# Side-chain swaps in a minibinder against ribosomal protein uL23

The target was bacterial uL23, a protein of the large ribosomal subunit. Its binding site combined helix and strand residues with loops, including the C-terminal tail.

Target sequence: MDVYYVIKEPLITEKVTQGKAEVNKYYFSVDPQATKDDVKKAVEKIFKVNVTGVRTITVHGKARVNPRSRRPIPAQKWKKAIVTLKKGNKIELFEGV

Starting binder, 85 residues with three helices: SVRMAVRRMKRLLRRVKAGEGGGSYDPKMFYYSAHVRAKIIFERAKDLRERMKDSDDEELKERIEAVYNESRRLVRYLARMYERQ

Predicted starting complex, target first:
Amino acid sequence: MDVYYVIKEPLITEKVTQGKAEVNKYYFSVDPQATKDDVKKAVEKIFKVNVTGVRTITVHGKARVNPRSRRPIPAQKWKKAIVTLKKGNKIELFEGV
Amino acid sequence: SVRMAVRRMKRLLRRVKAGEGGGSYDPKMFYYSAHVRAKIIFERAKDLRERMKDSDDEELKERIEAVYNESRRLVRYLARMYERQ
Repeated sequence: MDVYYVIKEPLITEKVTQGKAEVNKYYFSVDPQATKDDVKKAVEKIFKVNVTGVRTITVHGKARVNPRSRRPIPAQKWKKAIVTLKKGNKIELFEGV
Repeated sequence: SVRMAVRRMKRLLRRVKAGEGGGSYDPKMFYYSAHVRAKIIFERAKDLRERMKDSDDEELKERIEAVYNESRRLVRYLARMYERQ
């Protein structure tokens, strides 16, 4: 998969932001078809860091029915990636710019 | 493709303008999220620039250079705004 289309956006919570420097973990929304290896390659290429681990979680939204049209609203599927960086690595905002 | 990079850049600029005008609920995370998106565009543009440096298509090279410079400026701007929060 094209490495530039793997990562969609960072997943942002107050807890994730507070802990990321100490635990070297970064959370992203990624393409549902992306593999762990796709995510690893993308993060390493874009942010110039060494990735030691990737966990992915496929999240299934609930299917719904539009009460006016009575058509099904399909369940939305997205993938969360938890990326662990090598000790001492972090995402630097000015890296390579 | 270059056209895709340009389109993503224009969309991101609109999002940034809207978020700054709307008084973002969490400005630090707003700028972090926007920065990640800009970084992806910049790294793609940088890759395209390197891959096409020997191309005979001067118009394509000019478009790539424009996206590269614009995305670089946006990444720097968003990083500064993140730090100011």

Nothing here was measured in an experiment: all structures and binding effects are computational predictions. Each variant was built on the best design so far, the baseline, and its swaps were carried forward only if it outperformed that design.

## S1R/M4R/K39I/F42G

On binder helix 2, K39 lay against target I46 and F47 and hydrogen-bonded to the E95 backbone, while binder F42 touched target V97. Binder M4 grazed target Y5, and S1 had no steady partner.

When these swaps were modeled, the complex was greatly destabilized. I39 kept only target F47, the other new residues made no lasting contact, and the binder shifted. Losing hold of the target's tail probably hurt, and glycine may also have loosened the helix.

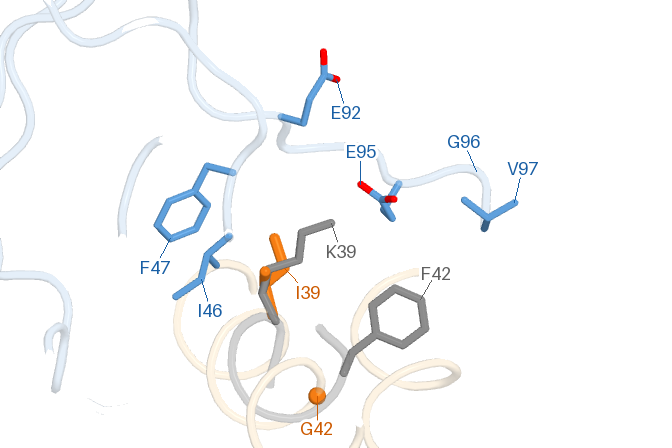
K39I and F42G near target I46, F47, E95 and V97, with old side chains gray, new ones orange and target residues blue. Only one of the repeated predictions is pictured each time, with dashes for its possible hydrogen bonds; only those that persist from model to model count as bonds in the text.

## S24Y/K39Y/A79R

Binder loop residue S24 had no steady contact, K39 met target I46, F47 and E95, and A79, on binder helix 3, rested on target L93 and F94.

Together, these changes increased the binder's predicted affinity, and the variant became the baseline. Y24 lay against target I12 and hydrogen-bonded to the P10 and I12 backbones. Y39 spanned target I46, F47, F94 and V97, while R79 touched target L93 and E95 and bonded to the F94 backbone. A new loop anchor and broader hydrophobic coverage plausibly helped, though no swap was tested alone.

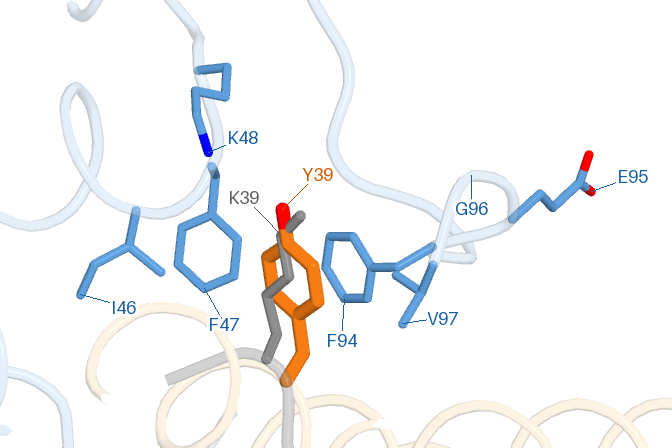
K39Y among target I46, F47, F94 and V97.

## M4A/H35I/V36F/R44Q

Along binder helix 2, H35 touched target L93 and F94, bonding to the latter's backbone. V36 met target P10 and F47, and R44 touched target Y4 and Y5 and formed a salt bridge with D2. M4 had no steady partner.

The swaps made predicted binding stronger and joined the baseline. F36 reached target P10, F28, F47 and L93, I35 stayed on target L93 and F94, Q44 kept only target Y4, and A4 remained free. Fuller packing of the hydrophobic patch may have outweighed the lost polar bonds.

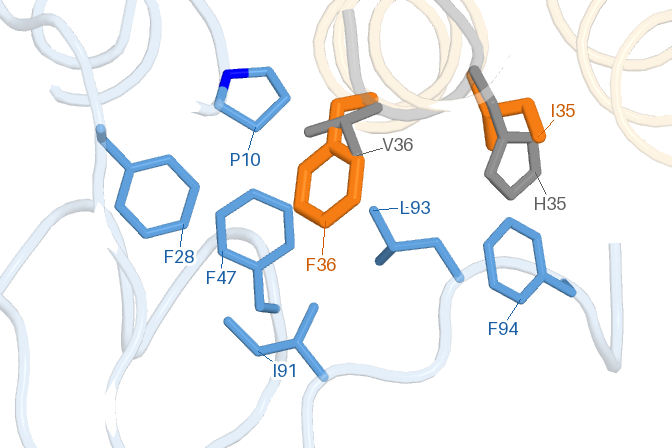
V36F and H35I beside target P10, F28, F47, L93 and F94.

## Y39F/Q44L/R79V

In the new baseline, Y39 covered target I46, F47, L93 and V97, Q44 touched target Y4, and R79 touched target F94.

Predicted binding deteriorated sharply after these swaps. All three replacements kept the same partners, so their contacts did not explain the drop. Elsewhere, binder Y32 lost target F94, and binder S33 lost target P10.

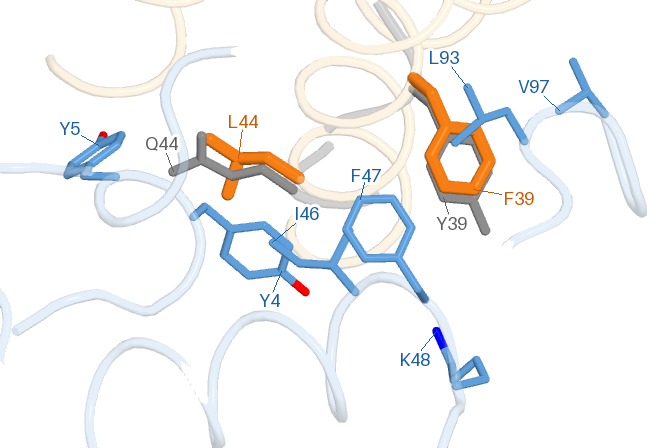
Y39F and Q44L near target Y4, I46, F47, L93 and V97.

## R8K/G22D/F36H

R8, on binder helix 1, leaned on target Y5 close to the like-charged K8. The backbone of binder loop residue G22 bonded to target E9, and F36 covered target P10, F28, F47 and L93.

This variant's computed affinity fell below the baseline's. H36 kept only target P10 and F47, binder K8 merely brushed target Y5, and D22 had no steady partner. The smaller, more polar histidine ring probably suited the hydrophobic patch less well.

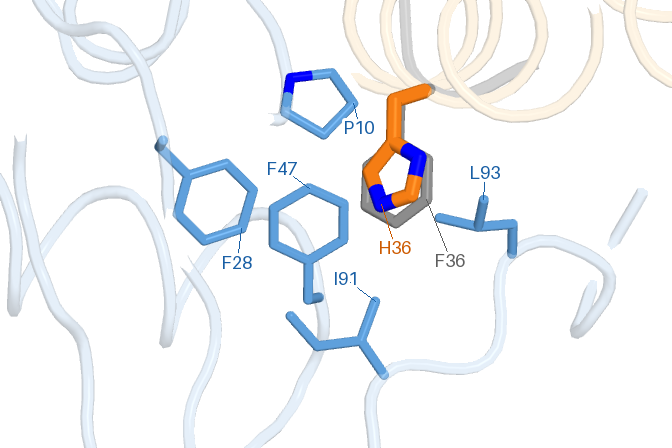
F36H beside target P10, F28, F47 and L93.

## Y24S/Y32F/I35A

Y24 bonded to the backbone of target P10 and I12. On binder helix 2, Y32 touched target I12, V16 and F94, and I35 touched target L93 and F94.

Modeling these swaps gave a much less stable complex. S24 lost contact, F32 moved to target P10 and L93, and A35 retained only target F94. Releasing the loop while thinning the packing on the tail likely cost more than new polar bonds to target E9 returned.

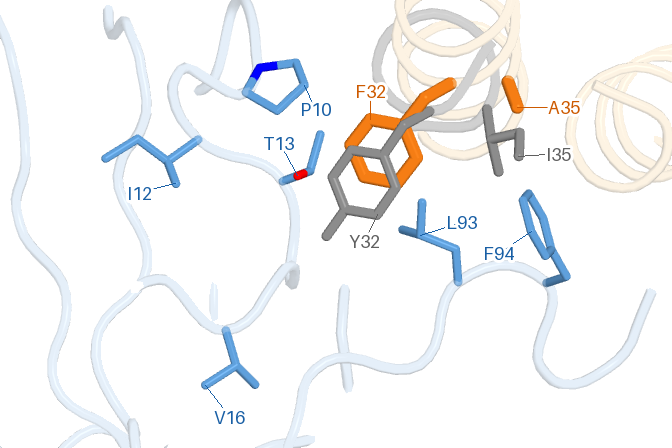
Y32F and I35A near target P10, I12, V16, L93 and F94.

## F36V/Y39K/R79A

Binder F36 and Y39 shared target F47 and L93, while R79 rested on target F94.

Restoring the three starting residues made predicted binding weaker. V36 reached only target P10 and L93, K39 touched target F47 and bonded to the E95 backbone, and A79 stayed on target F94. The regained hydrogen bond apparently could not replace two aromatic rings.

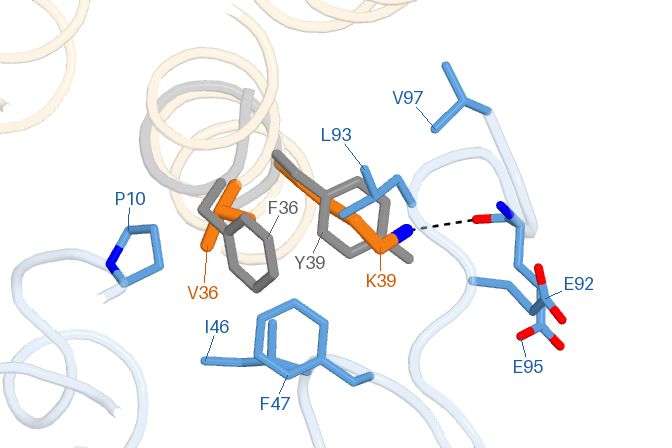
F36V and Y39K near target P10, F47, L93 and E95.

## A5V/Y24E/I35L

A5, on binder helix 1, grazed target Y5. Y24 held target P10 and I12, and I35 bridged target L93 and F94.

These changes lowered the binder's expected affinity. V5 and E24 made no steady contact, and L35 kept only target L93. Glutamate lacks tyrosine's ring and hydrogen-bond donor, which may explain the lost loop anchor, and leucine's different branching may have fitted the tail less well.

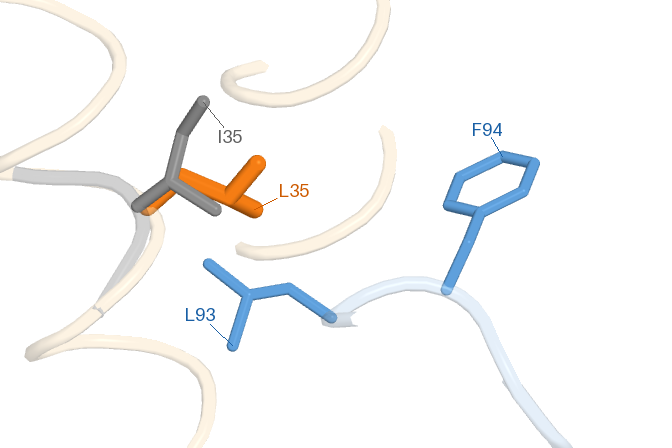
I35L beside target L93 and F94.

## Y24Q/F36I/F42N

Y24 bonded to target P10 and I12, F36 sat in the patch containing target F28, and F42 touched target V97.

Binding deteriorated in the model. Q24 had no lasting partner, I36 met target P10, F47 and F94 but lost F28 and L93, and N42 scarcely reached target V97. Each swap removed a ring, so reduced packing was a likely cause.

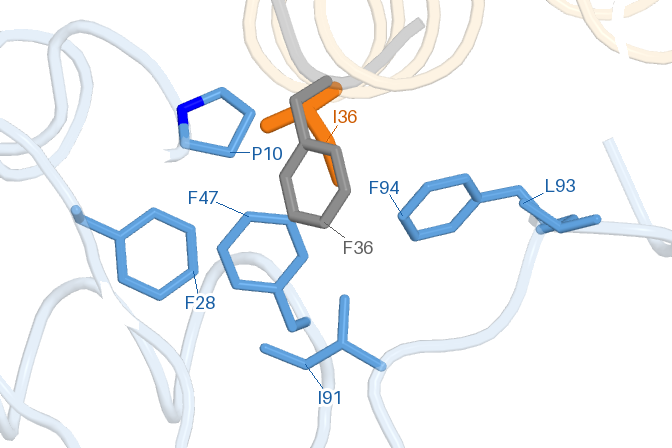
F36I among target P10, F28, F47, L93 and F94.

## E43L/R72K/V75E

E43, on binder helix 2, touched target I46 and formed a salt bridge with K48. R72 and V75, on binder helix 3, both contacted target V97.

This variant's predicted affinity dropped far below the baseline's. L43 lay on target Y4 and I46 without the salt bridge, while K72 and E75 both let go of target V97. Placing a charge beside that hydrophobic residue may have been costly, though its effect was not isolated.

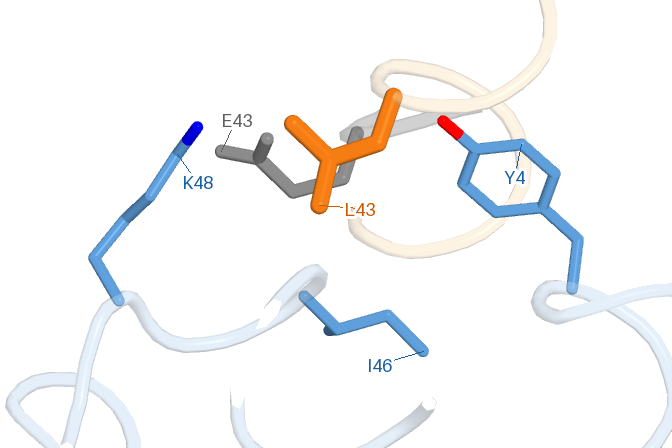
E43L beside target Y4, I46 and K48.

## Y24S/Y32F/F36V/Q44H

Binder Y24 and Y32 both touched target I12, F36 covered target P10, F28, F47 and L93, and Q44 met target Y4.

With these swaps, the modeled complex was destabilized. S24 disengaged, F32 moved to target P10 and L93, and V36 kept only target P10 and F47. H44 added target Y5, probably too little to offset the losses at the loop and central patch.

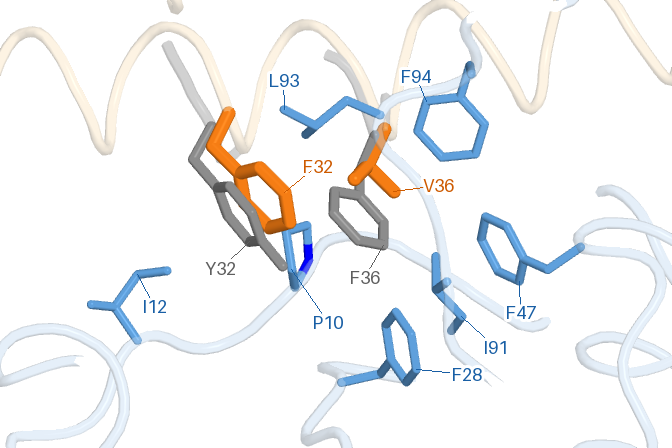
F36V and Y32F near target P10, I12, F28, F47 and L93.

## F36V/Y39L/V75T/R79A

Binder F36 and Y39 covered the patch around target F47, while V75 touched target V97 and R79 touched target F94.

The changes greatly decreased predicted affinity. V36 retained target P10 and F47, and L39 only F47. T75 still met target V97, but A79 just skimmed target F94. The smaller side chains seemed unable to span the site, suggesting that hydrophobicity without reach was insufficient.

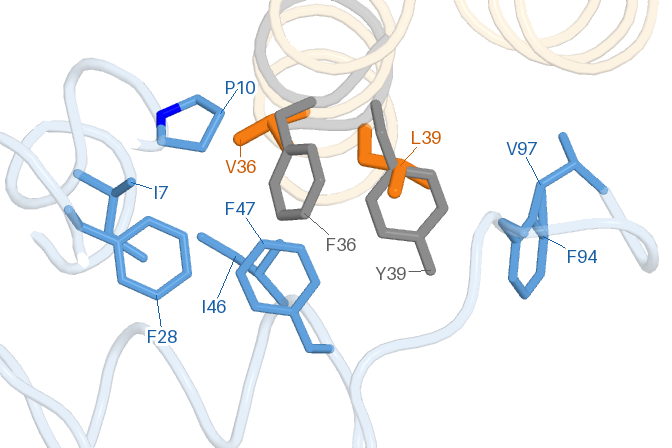
F36V and Y39L near target P10, F28, I46, F47 and V97.

## K28T/I40W/D47W/R79I

Along binder helix 2, K28 touched target T17, I40 nestled against target I7, I46 and F47, and D47 hydrogen-bonded to target Y4. R79 lay on target F94.

These swaps made computed binding much weaker. W40 added target P10 and a bond to the K8 backbone, but the binder shifted. T28 lost contact, W47 touched target Y4 without the hydrogen bond, and I79 stayed on target F94. Tryptophan's bulk may have pushed the helix out of a better fit.

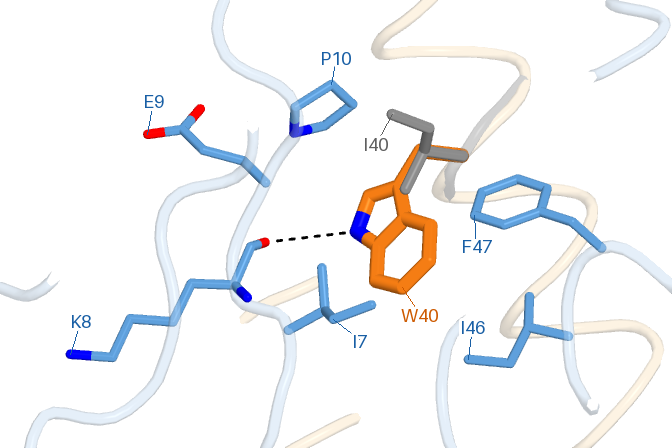
I40W near target I7, K8, P10, I46 and F47, with the old binder superimposed on the new pose.

## Y24S/Y39K/Q44H/R79A

Y24 held target P10 and I12, and Y39 covered target I46, F47, L93 and V97. Q44 met target Y4, and R79 met target F94.

Predicted binding worsened after the swaps. S24 lost its partners, while K39 touched target L93 and bonded to the E95 backbone. H44 reached target Y4 and Y5, and A79 kept target F94. Losing both tyrosines was the likeliest explanation.

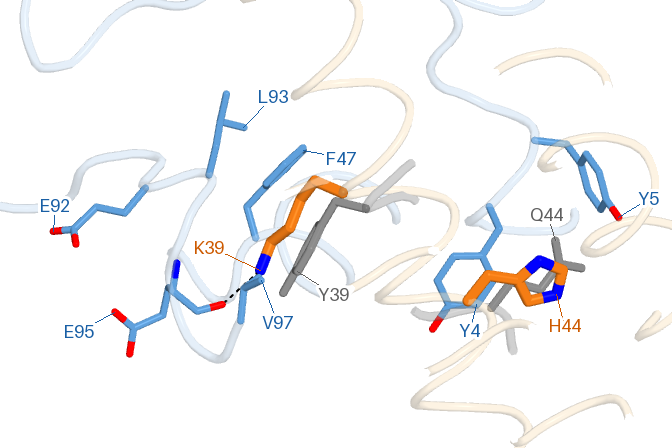
Y39K and Q44H near target Y4, Y5, F47, L93 and E95.

## R8L/K28N/S33Y/I40W

R8 touched target Y5, K28 target T17, and S33 target P10. I40 sat against target I7, I46 and F47.

Computed affinity for this variant was far lower than the baseline's. Y33 bonded to the backbones of target I12 and T13, and W40 added target P10, but L8 only grazed target Y4 and N28 disengaged. The binder shifted, and its Y24 lost both backbone bonds. Enlarging two interface residues may have crowded out the loop anchor.

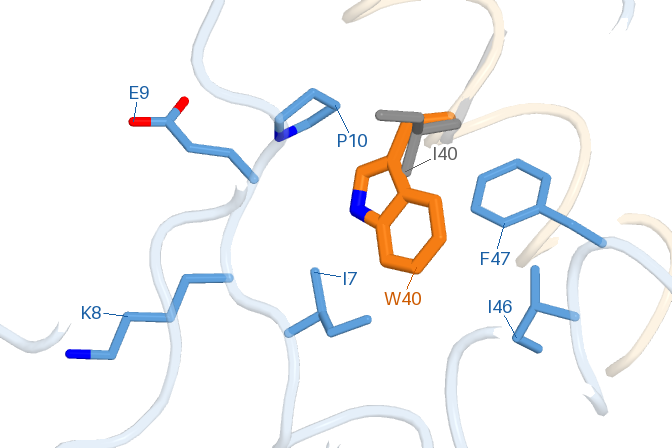
I40W beside target I7, P10, I46 and F47, with the old binder overlaid on the new pose.

## G22A/Y39F/E43Q

G22's backbone bonded to target E9, Y39 covered target I46, F47, L93 and V97, and E43 touched target I46 and paired with K48.

When these swaps were modeled, the complex was about as stable as before, so the baseline stayed. A22 lost contact, and F39 kept all its target partners except I46. Q43 lost the salt bridge but gained a backbone bond to target Y4, while binder D47 paired with target K45. The tyrosine hydroxyl and original salt bridge appeared dispensable, although the new bonds may have compensated.

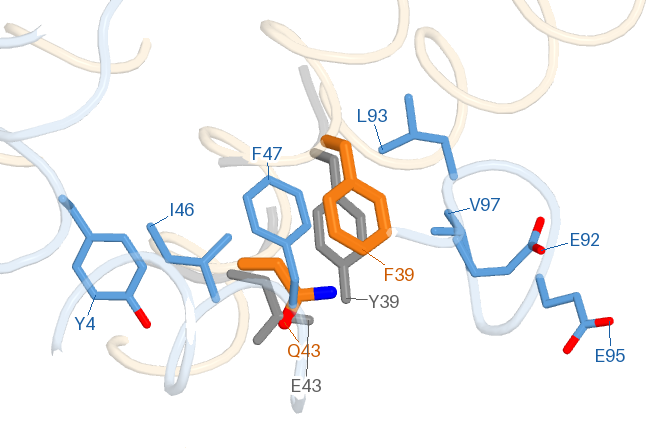
Y39F and E43Q near target Y4, I46, F47, L93 and V97.

## The resulting design

The best design combined S24Y/K39Y/A79R with M4A/H35I/V36F/R44Q and was predicted to bind far better than the starting binder.

Final sequence: SVRAAVRRMKRLLRRVKAGEGGGYYDPKMFYYSAIFRAYIIFEQAKDLRERMKDSDDEELKERIEAVYNESRRLVRYLRRMYERQ

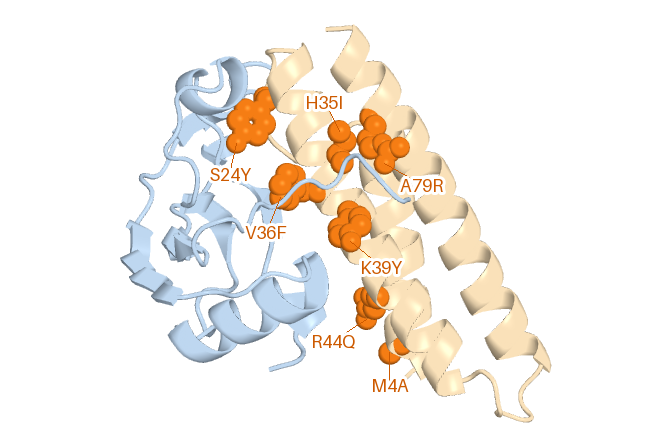
The final complex, with the target pale blue, the binder pale orange and side chains that differ from the start as orange spheres.

## What this target wants from a binder

Because swaps came in groups, preferences at single positions remained inferences. The predictions favored aromatic rings at the center of binder helix 2: phenylalanine at 36 against target P10, F28, F47 and L93, and tyrosine, or possibly phenylalanine, at 39 reaching from target F47 to V97. They also favored tyrosine at binder position 24, bonded to the backbone of target P10 and I12. Serine, glutamate and glutamine did not reproduce that anchor.

Around this core, the best model held target L93 and F94 with binder I35, supported on F94 by binder Y32 and R79, and surrounded target V97 with binder F42, R72 and V75.

The predictions disfavored combinations with smaller side chains at binder positions 36 and 39, small or polar ones at 42, a charge at 75, or valine or isoleucine at 79. Added bulk at 33 and 40 accompanied shifted poses and much weaker predicted binding, and extra salt bridges to target E9 did not rescue variants that had lost core packing or the loop anchor.